# Shaping a minibinder against a Rhodospirillales PAS domain

The target was a PAS domain-containing protein from Rhodospirillales, possibly just one domain of it. Its site combined a hydrophobic patch, built from helices, loops and strands, with an aspartate and a pair of arginines.

Target sequence: MVMAALEGIPDEVCTEVSFFCDYWQRLKGEAFLPSCATLDPLDFFVYLSRVFIAEGRTVDDLRIRLAGTTYRELYGFEITAKRIAELIPFEKRQDLLSSYARCLEEKKPVYEVSTMTWRERGSEVTYERILLPFGSAEQGVERILGFAQFYDSDGRKLFS

Starting 63-residue minibinder: NEEIKIFMKDLILLLKDYVEFNYPEASPEEKKEIVKARAKILFDKYLKKKGLKYEGDYDEFFQ

Structure prediction before any mutation:
Amino acid sequence: MVMAALEGIPDEVCTEVSFFCDYWQRLKGEAFLPSCATLDPLDFFVYLSRVFIAEGRTVDDLRIRLAGTTYRELYGFEITAKRIAELIPFEKRQDLLSSYARCLEEKKPVYEVSTMTWRERGSEVTYERILLPFGSAEQGVERILGFAQFYDSDGRKLFS
Amino acid sequence: NEEIKIFMKDLILLLKDYVEFNYPEASPEEKKEIVKARAKILFDKYLKKKGLKYEGDYDEFFQ
């Protein structure tokens, strides 16, 4: 593909993250941000269980508007309506909240690789995550579409 | 059938949000019908893609 890479996104990301990066760029076009109205499940229906939508104007206000069933499986409870900050272990808050802050402030996709505990299985999983801001010039970022690909300790894809 | 139920649960969740955002003037009943109709399109695509058949009642997903 002969497309310009997004700033801050590594050249080597999983196919699914690459799809969401291309998707966001297509929806944005020449606008400041892709409109929340353009966020249509038809466009990513093979990935539904691994997406979430967050809403909020500041990192402190960000909450999960909705999340696919993979997140309930991993956390062991429904995460809808929880503040993003409440879902991050205290030790990781500074680093992980900075990714959300950058997404809100810079109005561009943010990529991160990190780990979390799969509560029901007591195991640690690695994830590749892309955060995609949606909104308008008038309102700034109104929603973040998140997608994560998960890996077990052997590096095998989970939930795909 | 568990795979199908998981897919439909996530689909309906996201479509309800999509409809609330894009059809704010529709009545609750109209919104439900829009979700159901759009979900059918994706349900059929999903079954075809997976080579699956669903022998249950489609309307049961919307109770």
């Amino acid at each position: 593909m002969v497309m310009a890479a997004l700033e801050g996104i590594p050249d080597e990301v999983c196919t699914e993250v690459s799809f969401f990066c291309d998707y966001w760029q297509r929806l944005k076009g020449e606008a400041f941000l892709p409109s929340c109205a353009t966020l249509d499940p038809l466009d990513f229906f093979v990935y539904l269980s691994r997406v979430f939508i967050a809403e909020g104007r500041t990192v402190d206000d960000l909450r999960i508007r909705l999340a696919g069933t993979t997140y309930r499986e991993l956390y062991g409870f429904e995460i809808t309506a929880k503040r993003i900050a409440e879902l991050i272990p205290f030790e990781k808050r500074q680093d992980l909240l900075s990714s959300y802050a950058r997404c809100l402030e810079e109005k561009k996709p943010v990529y991160e690789v990190s780990t979390m505990t799969w509560r029901e299985r007591g195991s640690e999983v690695t994830y590749e995550r892309i955060l995609l801001p949606f909104g308008s010039a008038e309102q700034g970022v109104e929603r973040i579409l998140g997608f994560a690909q998960f890996y077990d300790s052997d590096g095998r894809k989970l939930f795909s | 059938n568990e795979e199908i139920k998981i897919f439909m649960k996530d689909l309906i969740l996201l479509l309800k949000d999509y409809v609330e955002f894009n059809y704010p003037e529709a009545s609750p009943e109209e919104k439900k019908e829009i979700v159901k109709a759009r979900a059918k399109i994706l349900f059929d695509k999903y079954l075809k893609k997976k080579g699956l058949k669903y022998e249950g009642d489609y309307d049961e997903f919307f109770q």

All structures and outcomes here came from computed predictions, not from measured affinities.

The binder's first helix laid F7, L11, L13, L14 and L15 across the patch formed by target P41, F45, L48, V51 and L66. Its second helix reached target D40, L42, F45 and V46.

## The margins of the interface

The first design, K50->N, replaced a second-helix lysine that had no lasting contact with the target. Predicted affinity fell. The asparagine found no partner either, and binder N22 lost its packing against target A37, but the contacts offered no clear explanation.

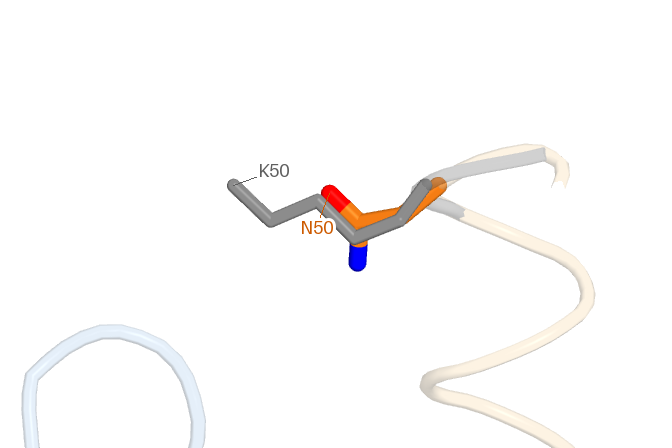
K50->N, with the old side chain gray and the new one orange; target residues, blue in other close-ups, are too distant to appear. In every panel, a dashed line is a polar contact in that particular model; the text counts only contacts that most of the models share.

On the first helix, I6->F changed a residue that only grazed target T69. The modelled interaction got weaker. The ring also just brushed T69, so its extra bulk apparently bought no useful packing.

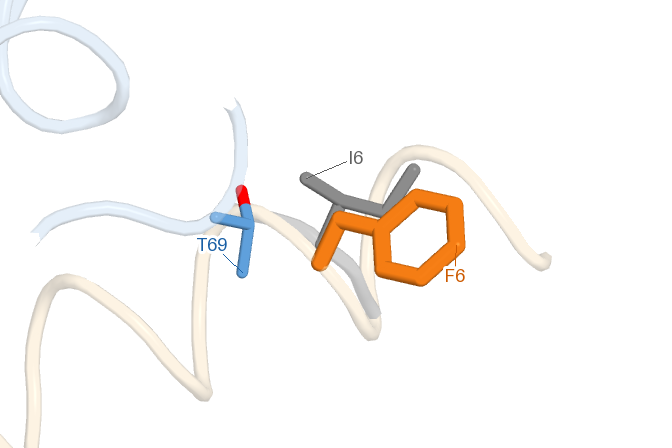
I6->F beside target T69.

## The arginine pair and the surface around target F45

Binder D17 formed salt bridges with target R65 and R143 and rested against L66. The substitution D17->F was expected to reduce affinity sharply. The binder could no longer be placed reliably, plausibly because a neutral ring cannot replace a carboxylate paired with two positive charges.

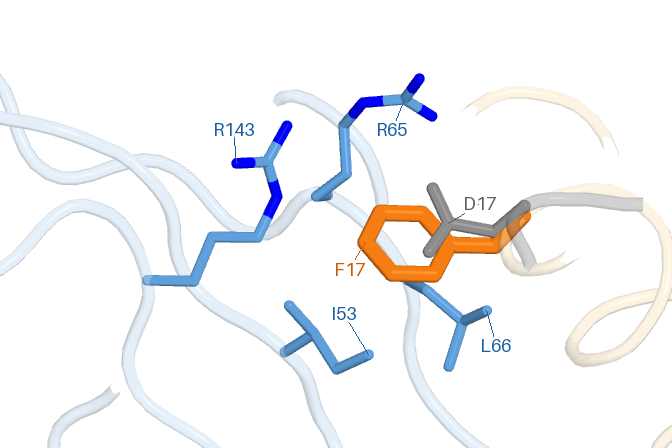
D17->F with target I53, R65, L66 and R143.

F7->L exchanged a binder ring that lay against target F45 and L48. Predicted affinity dropped. Leucine scarcely reached either, and other contacts disappeared, including that of binder L14 with target V51. The larger ring probably helped seat the helix.

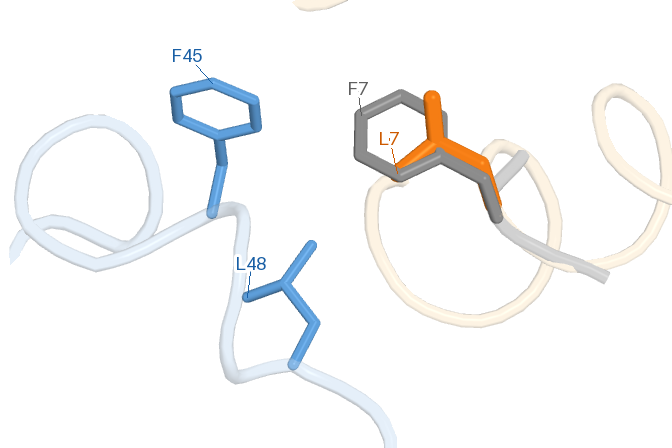
F7->L facing target F45 and L48.

On the second helix, Y46->W enlarged a residue that only skimmed target F45. The modelled interaction strengthened, and W46 was carried forward. Tryptophan now packed against F45, its broader ring presumably spanning a gap that tyrosine had left.

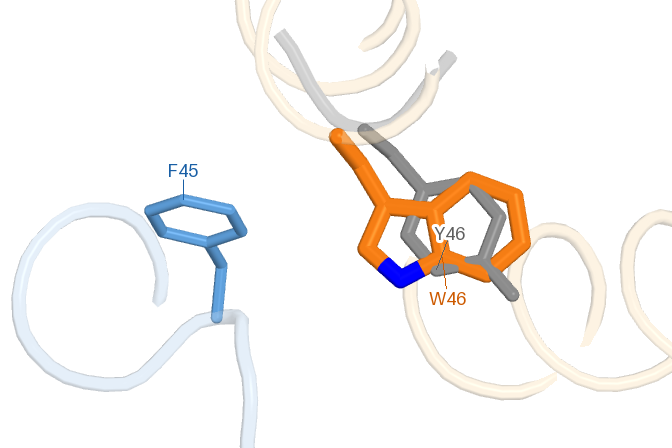
Y46->W next to target F45.

About a turn along, K49->I replaced a lysine lying against target V46. Predicted affinity was essentially unchanged from the best design so far, so K49 stayed. Isoleucine met target F45 instead, apparently trading one nonpolar contact for a comparable one.

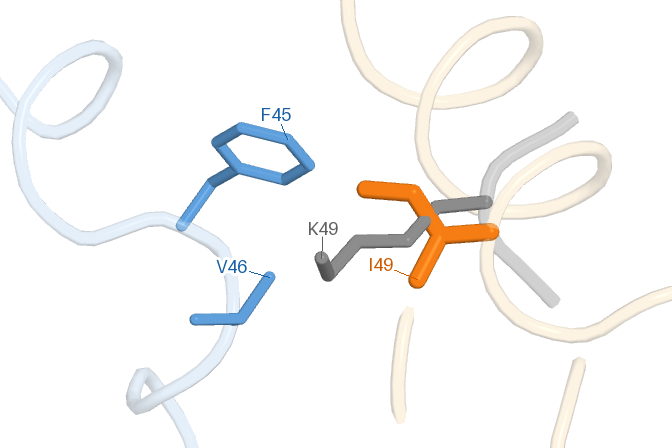
K49->I with target F45 and V46.

## Along the first helix

E2->R/F21->V altered binder E2, which had no steady partner, and F21, which covered target C36 and A37. Predicted affinity rose, and both substitutions were kept. R2 made no persistent contact, V21 retained A37, and binder K49 gained target F45. A better fit at position 21 or the altered charge might have helped, but neither substitution was made alone.

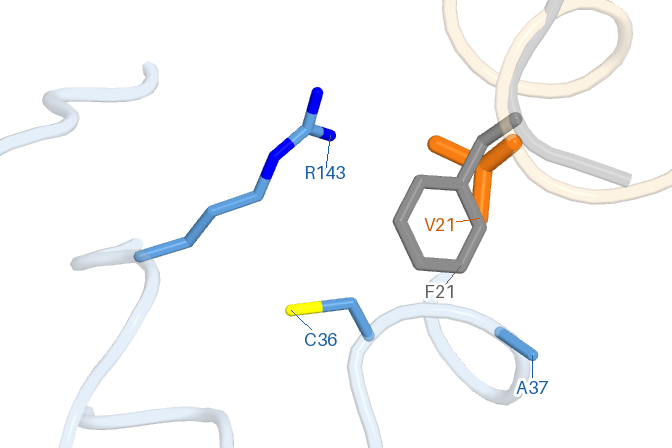
F21->V near target C36, A37 and R143.

Binder L13 and L15 rested on target L66 and P41, respectively. With L13->N/L15->F, the modelled interaction became much weaker. N13 hardly reached L66, F15 still met P41, and binder L14 lost target V51. Poorer hydrophobic cover of L66 was a likely cause, though crowding by the new ring could also have contributed.

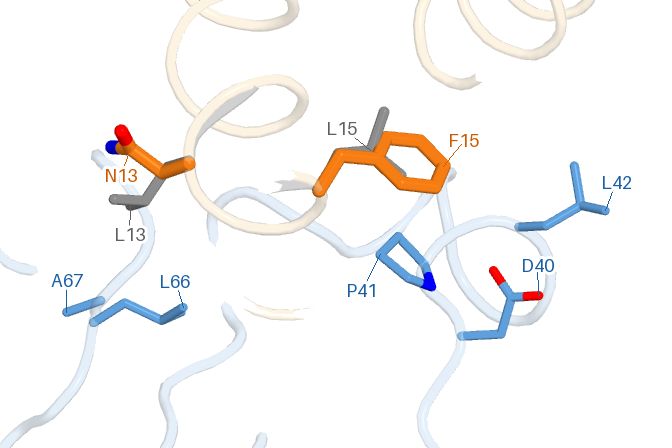
L13->N/L15->F with target D40, P41, L42, L66 and A67.

D17->T put a small polar residue in place of the aspartate bridging target R65 and R143. Predicted affinity fell steeply, and no trustworthy binding arrangement emerged. Since threonine and phenylalanine fared alike, the missing charge seemed to matter more than size.

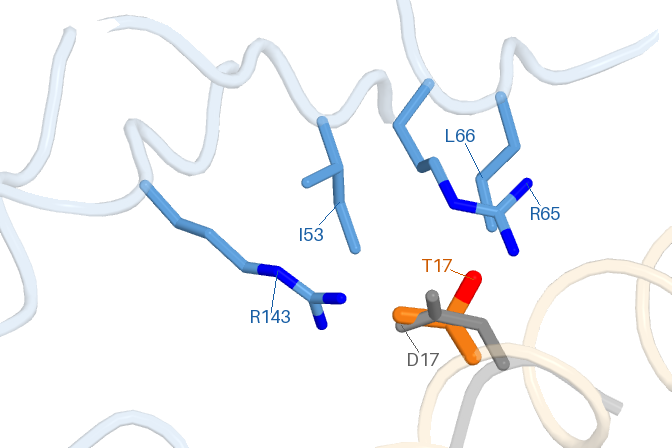
D17->T with target I53, R65, L66 and R143.

## Around target A37 and D40

On the second helix, R38->L replaced the arginine that formed a salt bridge with target D40. This was expected to reduce affinity greatly. Leucine had no stable target contact, and binder L42 lost target F45. New packing elsewhere, such as binder L14 against target F44, apparently could not make up for the ion pair.

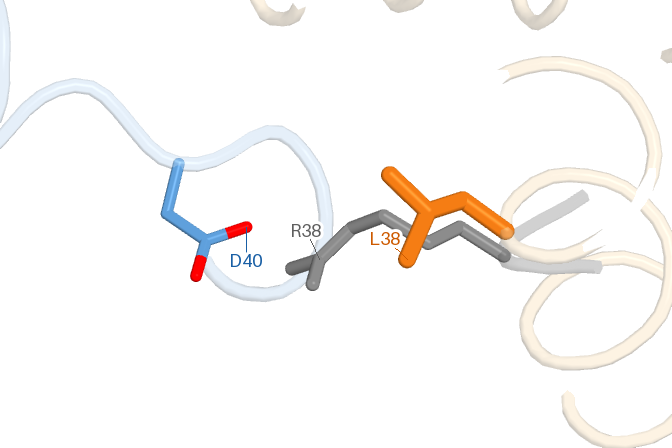
R38->L opposite target D40.

V21->A trimmed the binder side chain touching target A37. The modelled interaction weakened markedly. Alanine lost that contact, while binder N22 exchanged its packing on A37 for a hydrogen bond to that residue's backbone. Position 21 seemed to need more nonpolar surface than a methyl group offers.

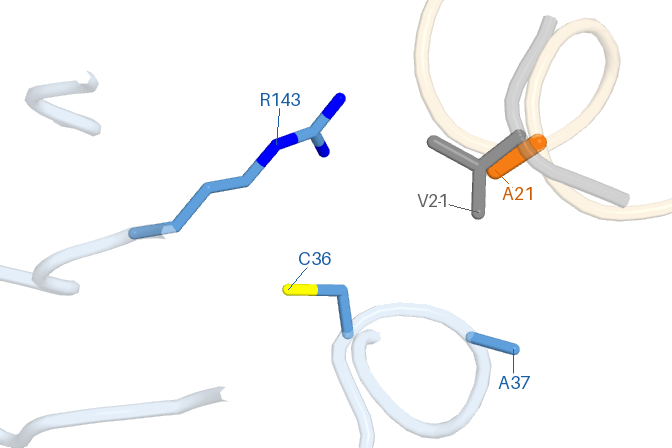
V21->A near target C36, A37 and R143.

## The hydrophobic patch and its polar borders

Binder D10 nestled among target L48, S49, G68 and T69, hydrogen bonding to both the backbone and side chain of T69. With D10->H, predicted affinity dropped sharply. Histidine still touched T69 but bonded to the backbone of target A67, and binder L11 and L14 both lost target L48. The aspartate's bonds probably held the neighbouring leucines in register.

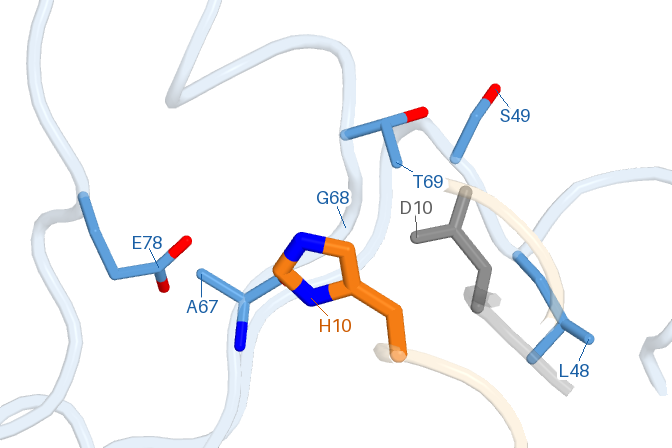
D10->H among target L48, S49, A67, G68, T69 and E78.

L42->I reshaped a second-helix residue of the binder that lay against target L42 and F45. It was expected to enhance affinity and joined the best design so far. Isoleucine kept both partners, binder K45 gained target L42, and binder N22 gained a hydrogen bond to the backbone of target A37. Branching nearer the main chain may have settled the helices more snugly.

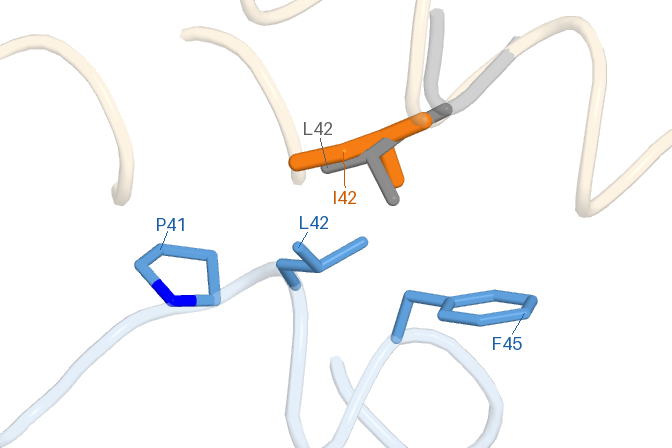
Binder L42->I against target P41, L42 and F45.

L11->R introduced a charge where the binder's leucine had touched target L48. The modelled interaction got far weaker. Arginine contacted target F45 and L48 and hydrogen bonded to the F45 backbone, but binder F7 lost L48 and binder L14 lost target V51. Accommodating a long, charged side chain on this greasy surface likely cost more than the bond returned.

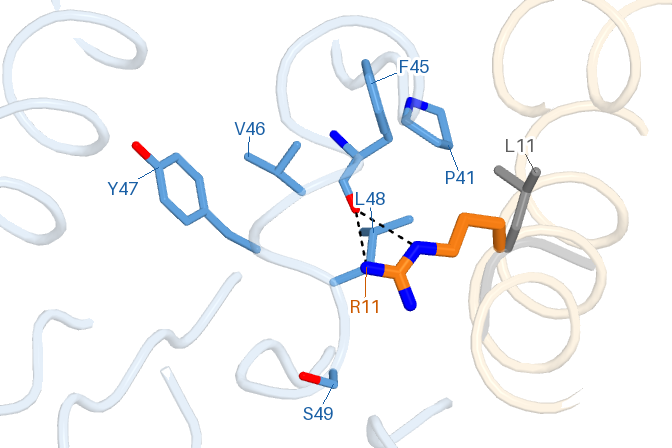
L11->R with target P41, F45, L48 and neighbouring residues.

D10->S/I42->L shortened the binder residue bonded to target T69 and restored leucine at the position contacting target L42 and F45. Predicted affinity fell a long way. The binder shifted, with S10 now against target L66 and binder L42 against target P41, L42 and L48. The earlier leucine-to-isoleucine difference had been smaller, which suggested that losing D10 added to the damage.

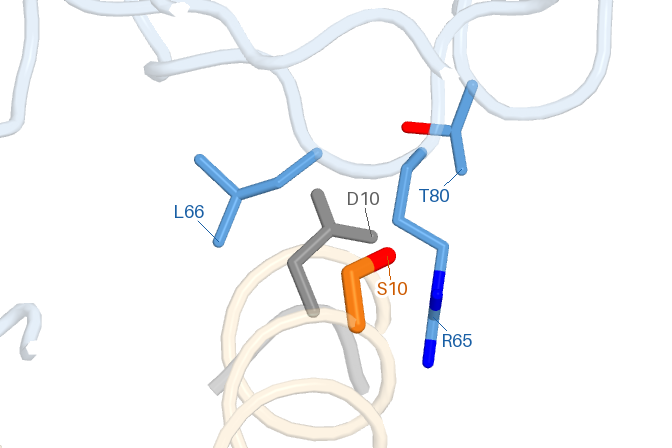
D10->S near target R65, L66 and T80, with the old binder laid onto the new pose.

D10->L/R38->W put hydrophobic residues in place of the binder's partners for target T69 and D40. The pair was expected to reduce affinity severely, and the binder's position became uncertain. Their effects could not be separated, although each removed polar interactions that earlier designs had suggested were important.

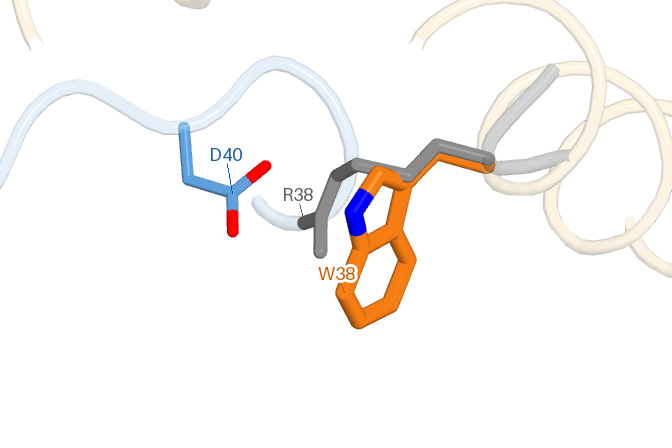
R38->W near target D40, with the variant laid onto the earlier design's pose.

In the best design so far, binder V21 touched both target C36 and A37. V21->I left predicted affinity about level, and valine was retained. Isoleucine kept both contacts and binder Y18 gained target L39, but the extra carbon seemed to add little.

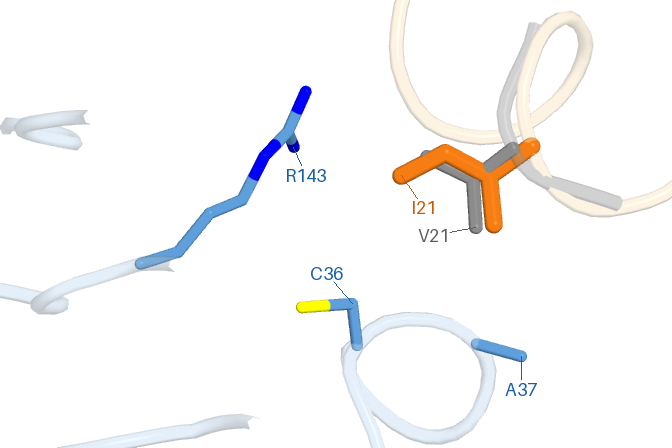
V21->I near target C36, A37 and R143.

## The whole interface

The best design overall carried E2->R/F21->V/L42->I/Y46->W. Its interface was modelled with confidence, and its predicted affinity stood far above that of the start.

Final sequence: NREIKIFMKDLILLLKDYVEVNYPEASPEEKKEIVKARAKIIFDKWLKKKGLKYEGDYDEFFQ

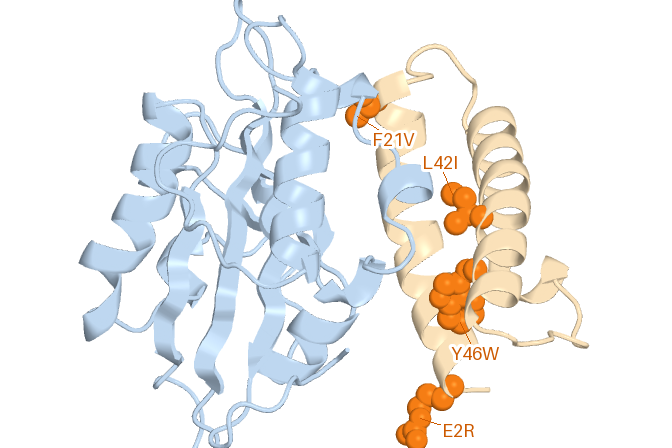
The final complex, with the target pale blue, the binder pale orange and side chains that differ from the start as orange spheres.

The predictions favored a binder with three charged anchors: D10 hydrogen bonded to target T69, D17 paired with target R65 and R143, and R38 paired with target D40. Between these they favored a nonpolar first-helix face, with an aromatic F7 and leucines at 11, 13, 14 and 15, although L14 was never varied and L13 and L15 changed only together.

Around that core, they favored valine or isoleucine at binder position 21 against target C36 and A37, and isoleucine at 42 and tryptophan at 46 against target F45. Binder position 49 accepted lysine or isoleucine. The changes to avoid, by these predictions, were removing an anchor, shrinking position 7 to leucine or 21 to alanine, and putting charge into the hydrophobic face, even when new contacts appeared in exchange.